# Side-chain changes in a nanobody against a Lentzea N-acetyltransferase

The target was an N-acetyltransferase from Lentzea, or possibly one domain of it.

Target sequence: MGFMRITNNEAESRYEAHEDDELVGFLDYRRVGESVLLVHTESLREGRGIGSKLAEFALHDLENDKVTVTCPFVKRYLEKHPDPRVTVR

Starting nanobody: QVQLQESGGGLVQAGGSLRLSCAASAAISKFYQIGWYRQAPGKERAAAAAAGPYLGDQAADSVKGRFTISRDNAKNTVYLQMNSLKPEDTAVYYCAAQYTGRGDLDYWGQGTQVTVSS

Modelled complex:
Amino acid sequence: MGFMRITNNEAESRYEAHEDDELVGFLDYRRVGESVLLVHTESLREGRGIGSKLAEFALHDLENDKVTVTCPFVKRYLEKHPDPRVTVR
Amino acid sequence: QVQLQESGGGLVQAGGSLRLSCAASAAISKFYQIGWYRQAPGKERAAAAAAGPYLGDQAADSVKGRFTISRDNAKNTVYLQMNSLKPEDTAVYYCAAQYTGRGDLDYWGQGTQVTVSS
């Protein structure tokens, strides 16, 4: 298992997970005013929990932002890991 | 601005142990990741070990079972315990941290030399 890092790529408006400098997943978002919409999650390596790690990281990074979730993956994540700060649509 | 200060490097015989320390000027519980990177002569800087609340403890395959990362939140200090040292572990070891989600490794220390003699 490689050395994983997650960063916010603001230029591409997505959180990115890299493993040994190879992109292995991302979580697309959209900023609208003071709100952030979590729109799409993609894992490029299945069975590794990358999407869940991206969701957890993003929700922490955005703890001082108003967050709305439209992404189906993050909706399912929140069913198992409730976060009352977040609006689900 | 966060400052990171390494200490604990030196010369040690193969098979020996060292403990590196990284003192941070900010609460380490707030970092996304903090860890140790090393650069051997003529090589690129590479990750050795890291810790953080989201990705957990990680170690490079070349040091797994020999290096252990730990944290003391009260002292704002991260440690790297290096056991069973080999000559190929000779490098400058840097403490580095991801303090914001927007930066990869936002802050770096000056480095501490570790030299492992055969």

The site combined the target's N-terminal loop and strand (M1 to N8), nearby E10, and a helix face bearing K53, E56, F57, H60 and D61. All structures and binding changes here were computed, and none was observed experimentally. Numbering is sequential along each chain and follows no antibody scheme.

At the start, the binder's Y32 (CDR1) and Y54 (CDR2) lay against the helix, while its L55 and Q58 (CDR2) covered the N-terminal stretch. CDR3 followed the strand toward the target's E10.

## L55W and A59Y

L55W with A59Y seemed not to matter for predicted binding, and neither was kept. The binder's L55 had touched the target's M4, R5 and I6; tryptophan kept I6 but traded the others for K53 and F57. Y59, also in CDR2, only grazed the target's M1 and F3.

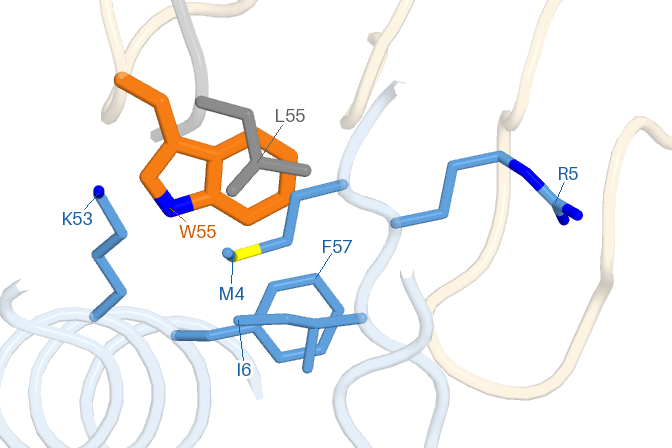
L55W beside target M4, R5, I6, K53 and F57, with the old side chain gray, the new one orange and target residues blue. These views use one predicted model apiece and draw its polar contacts as dashes; only those that persist from model to model count as bonds in the text.

## Y54L and L55Q

Y54L with L55Q was flagged as a possible loss of predicted affinity, and no reliable pose emerged. The binder's Y54 had rested on the target's E56, F57 and H60, hydrogen-bonding to H60. Removing that ring while making its neighbor polar may have weakened CDR2's packing.

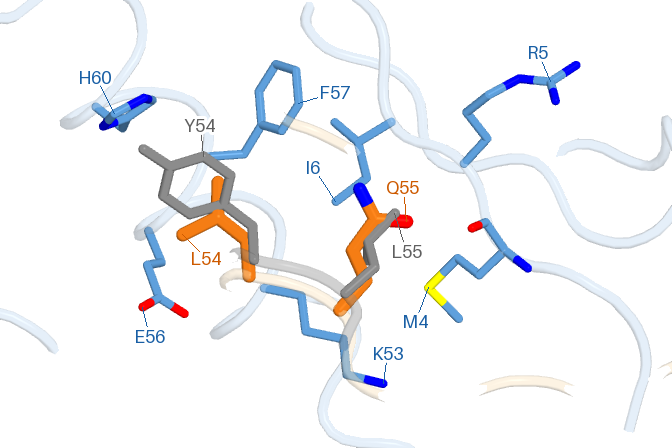
Y54L and L55Q with target M4, R5, I6, K53, E56, F57 and H60.

## Y54K, Q98L and R102H

With Y54K, Q98L and R102H, predicted binding went down and the placement became uncertain. In CDR3, leucine could not repeat Q98's hydrogen bond to the target's I6 backbone, and histidine was a poor substitute in R102's salt bridge to target E10. Lysine also brought charge near the target's F57.

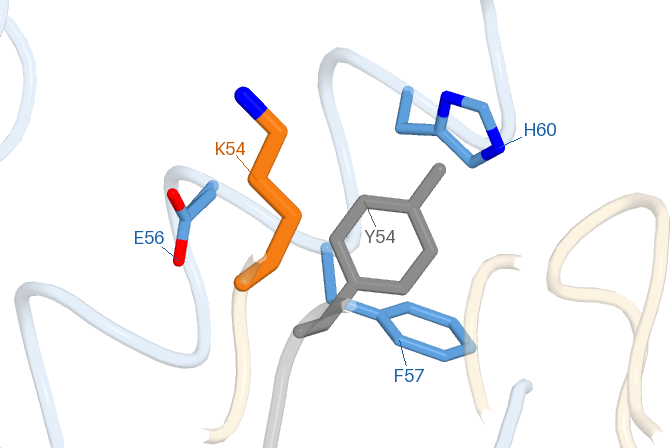
Y54K with target E56, F57 and H60.

## Y32F, R102T and L105P

Y32F, R102T and L105P were predicted to be worse together, with no dependable pose. They removed the binder hydroxyl that bonded to target D61 and the charge that paired with target E10. L105 had no steady contact, though proline could have reshaped CDR3.

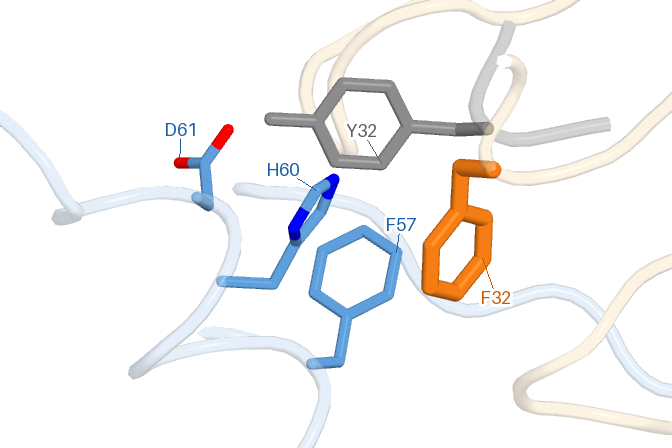
Y32F with target F57, H60 and D61.

## Y32F and Q58D

Y32F with Q58D was likely a setback for modelled binding, and the pose was again unresolved. The binder's Q58 had lain against target F3 and hydrogen-bonded to the M4 backbone. A shorter, charged aspartate might do neither, but its effect could not be separated from that of Y32F.

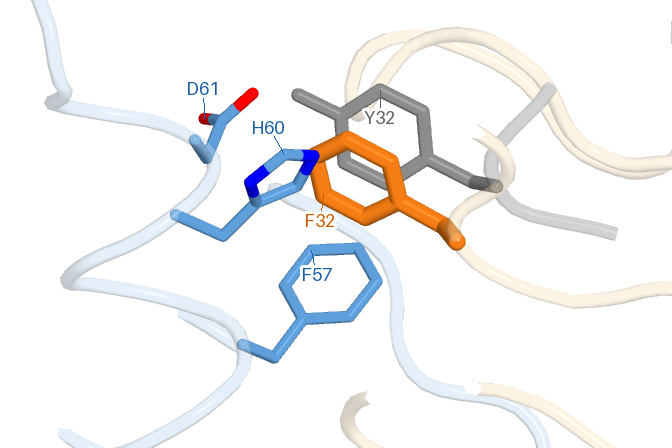
Y32F against target F57, H60 and D61.

## Y54K and D104R

Comparing Y54K plus D104R with the running best, the predicted advantage went to the running best. The binder's D104, in CDR3, had formed a salt bridge with target R5, so arginine would set like charges together, while lysine removed the ring from the helix. The variant could not be placed reliably.

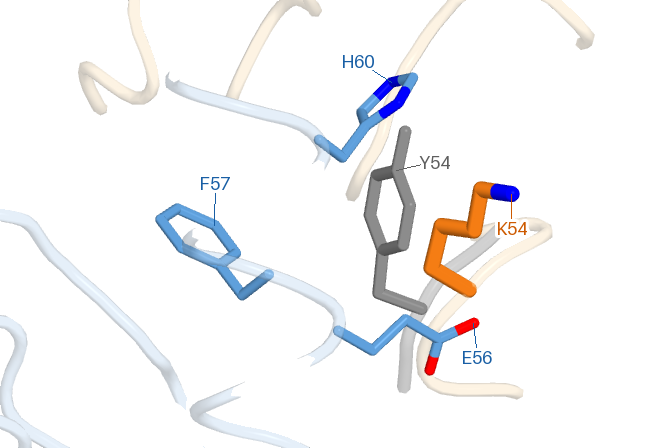
Y54K beside target E56, F57 and H60.

## A59S

A59S seemed to leave predicted binding unchanged, so the starting design stayed. Like alanine, serine only brushed the target's F3, leaving its hydroxyl little to do.

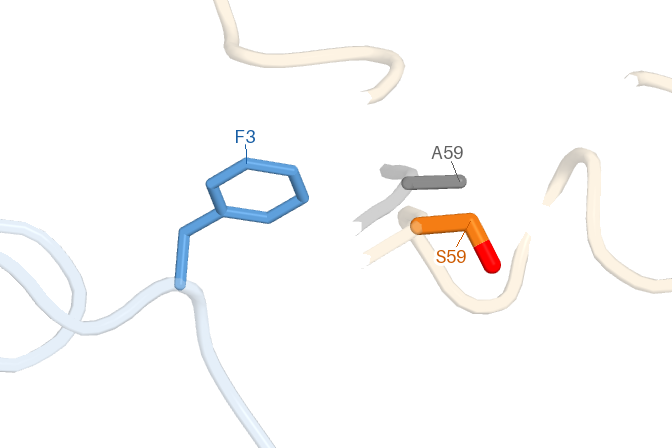
A59S with target F3.

## Y54I and G101D

Y54I with G101D raised the prospect of a large gain in predicted affinity, and this design became the running best. The binder's I54 still covered target E56, F57 and H60, losing the H60 hydrogen bond but gaining one through its backbone to K53.

In CDR3, D101 kept glycine's backbone pairing with target N8, added another hydrogen bond to it, and packed against N8, F57 and D61. The binder's Y37 and L105 also picked up target R5. These additions perhaps outweighed the like charges now near each other: binder D101 by target D61, and binder D104 by target D21. Neither change was tested alone.

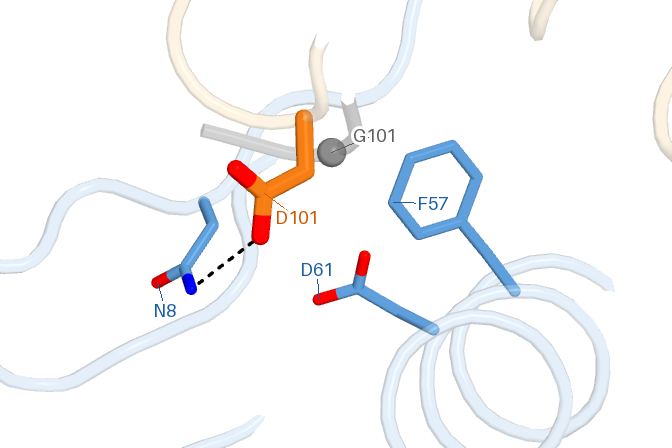
G101D with target N8, F57 and D61.

## L55F and D104S

With L55F and D104S, predicted binding fell, and both were dropped. Phenylalanine left the target's M4 and R5, touching I6, K53 and F57, while serine made no steady contact. The binder's Y37 and L105 lost R5 too, so abandoning that arginine was a plausible cause.

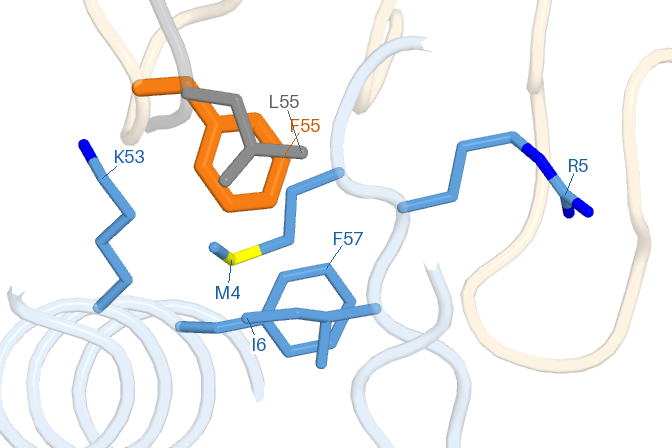
L55F with target M4, R5, I6, K53 and F57.

## Q33K and L55I

Q33K with L55I was called far worse for predicted binding and gave no trustworthy pose. The binder's Q33, in CDR1, had been hydrogen-bonding to the target's M4 backbone. Lysine may have fitted poorly there, or isoleucine's earlier branch may have disturbed the neighboring packing.

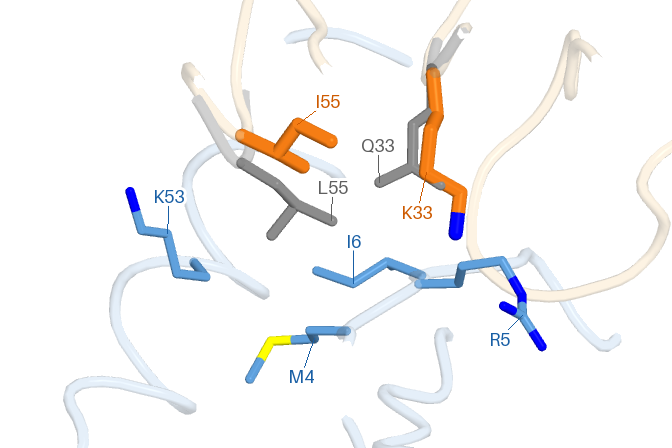
L55I and Q33K, laid onto the earlier design's pose, with target M4, R5, I6 and K53.

## D104Y

D104Y was likely a wash for modelled affinity and was not kept. Tyrosine still lay against target R5, giving up the salt bridge but also the like-charge approach to target D21. The binder's Q33 and Y37 lost hydrogen bonds, and L55 lost target M4, while Y32 gained packing on target D61. The salt bridge was apparently replaceable.

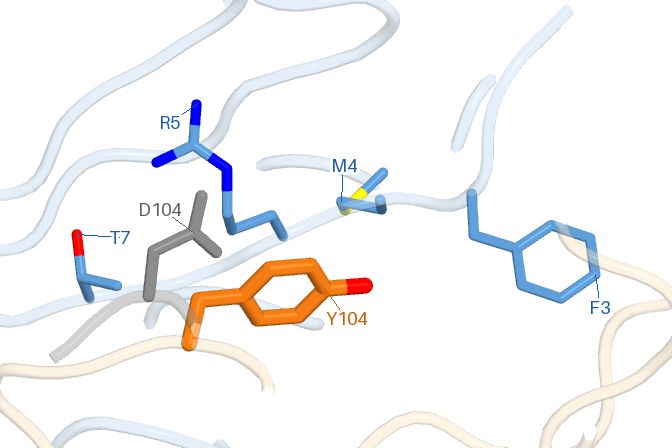
D104Y with target F3, M4, R5 and T7.

## Y32L, R102V and D104Y

Y32L, R102V and D104Y together had the predicted advantage over the running best and replaced it. The binder's L32 kept only target F57, giving up H60 and the bond to D61. V102 touched target E10 without a salt bridge, and Y104 spanned target R5 and T7. With mostly losses among them, the contacts did not explain the gain.

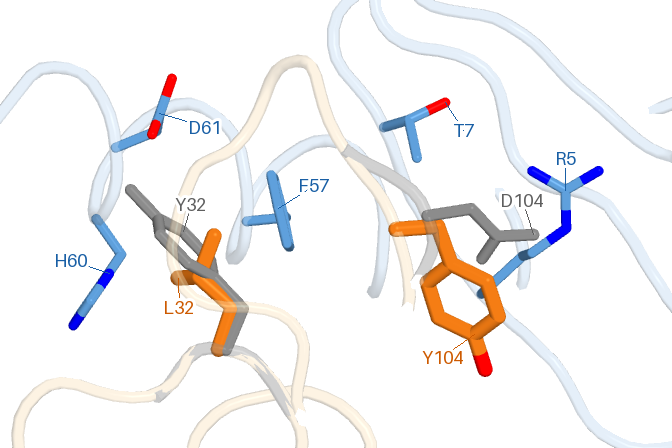
D104Y and Y32L with target R5, T7, F57, H60 and D61.

## L55Y

L55Y seemed to hurt predicted binding badly, leaving no convincing pose. The binder's leucine had sat among target M4, R5, I6 and K53. Size alone was an unlikely explanation, since tryptophan had been tolerated in an earlier design. The polar hydroxyl or the altered surroundings may have mattered.

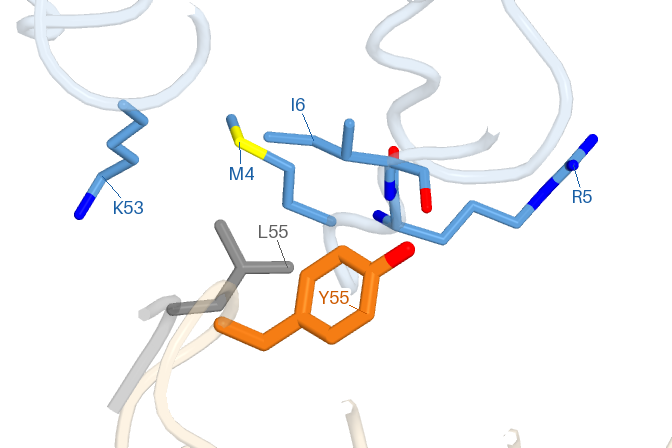
L55Y, laid onto the earlier design's pose, with target M4, R5, I6 and K53.

## Q98E, D101V and V102T

Q98E, D101V and V102T signaled a possible large loss of predicted affinity, with the placement uncertain. Glutamate lacked the amide donor that the binder's Q98 could offer the target's I6 backbone. Valine could not form a side-chain hydrogen bond to target N8, and threonine added polarity beside target E10. Any could have contributed.

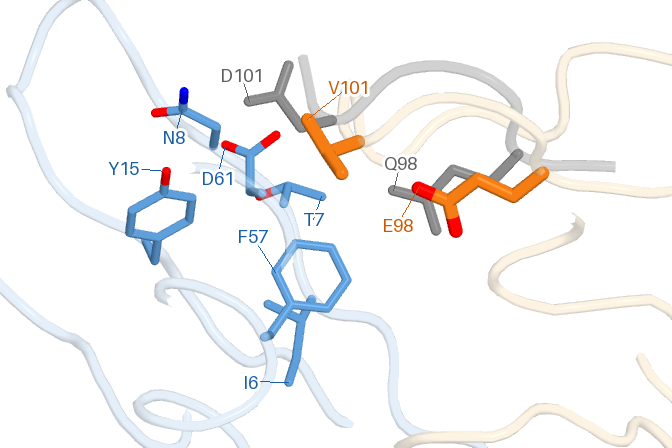
D101V and Q98E with target I6, T7, N8, Y15, F57 and D61.

## L55H

With L55H, predicted binding dropped sharply and no firm pose remained. A polar ring probably suited the nonpolar patch around target M4 and I6 less well than leucine, echoing the tyrosine result.

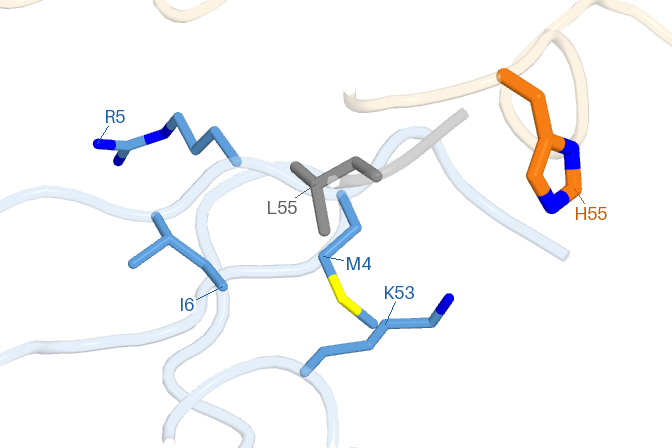
L55H, laid onto the earlier design's pose, with target M4, R5, I6 and K53.

## I54E, D101Y and Y104Q

I54E, D101Y and Y104Q were predicted to be far worse, and the variant could not be positioned with confidence. Glutamate would bring like charge to target E56, tyrosine might crowd the space between target N8 and D61, and glutamine removed the ring from target R5 and T7.

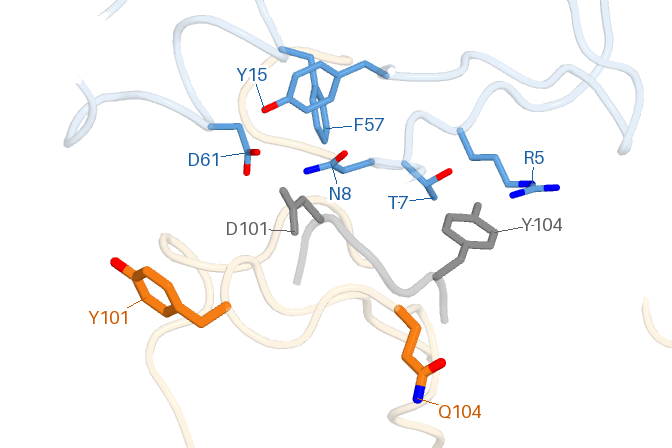
D101Y and Y104Q, laid onto the earlier design's pose, with target R5, T7, N8, Y15, F57 and D61.

## D101S

D101S was likely a large improvement in predicted binding and was kept. Serine preserved the backbone pairing with target N8, lost aspartate's extra bond to it, and packed against target F57 and D61. It also hydrogen-bonded to D61, so this lone change probably worked by turning repulsion into attraction.

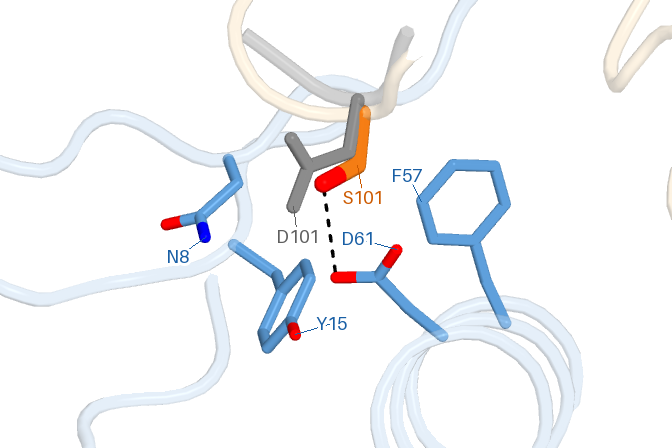
D101S with target N8, Y15, F57 and D61.

## What the target favors

The best design overall carried Y32L, Y54I, G101S, R102V and D104Y. It had a confidently modelled interface and was predicted to bind far better than the start.

Final nanobody: QVQLQESGGGLVQAGGSLRLSCAASAAISKFLQIGWYRQAPGKERAAAAAAGPILGDQAADSVKGRFTISRDNAKNTVYLQMNSLKPEDTAVYYCAAQYTSVGYLDYWGQGTQVTVSS

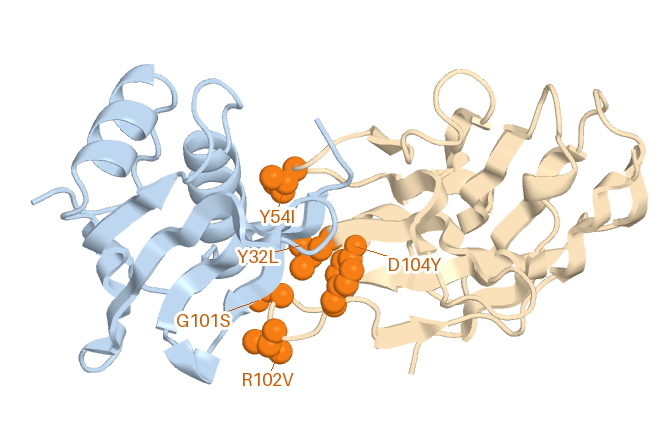
The final complex, with the target pale blue, the binder pale orange and side chains that differ from the start as orange spheres.

The predictions favored a binder that hydrogen-bonded along the target's backbone: Q33 and Q58 to M4, Q98 to I6, and the main chain of position 101 to N8. Those glutamines were only ever replaced alongside other changes, always unfavorably. The clearest preferences were a small, neutral hydrogen-bond donor at binder position 101, facing target D61, and leucine at 55, over target M4 and I6.

Aliphatic side chains at binder positions 32 and 54 covered target F57, while framework A47 and CDR2's A50 met target F3. Valine at 102 and tyrosine at 104 served without salt bridges, and position 59 mattered little. The predictions argued against tyrosine or histidine at 55 and, less directly, against charge at 54, bulk at 101 and arginine opposite the target's R5.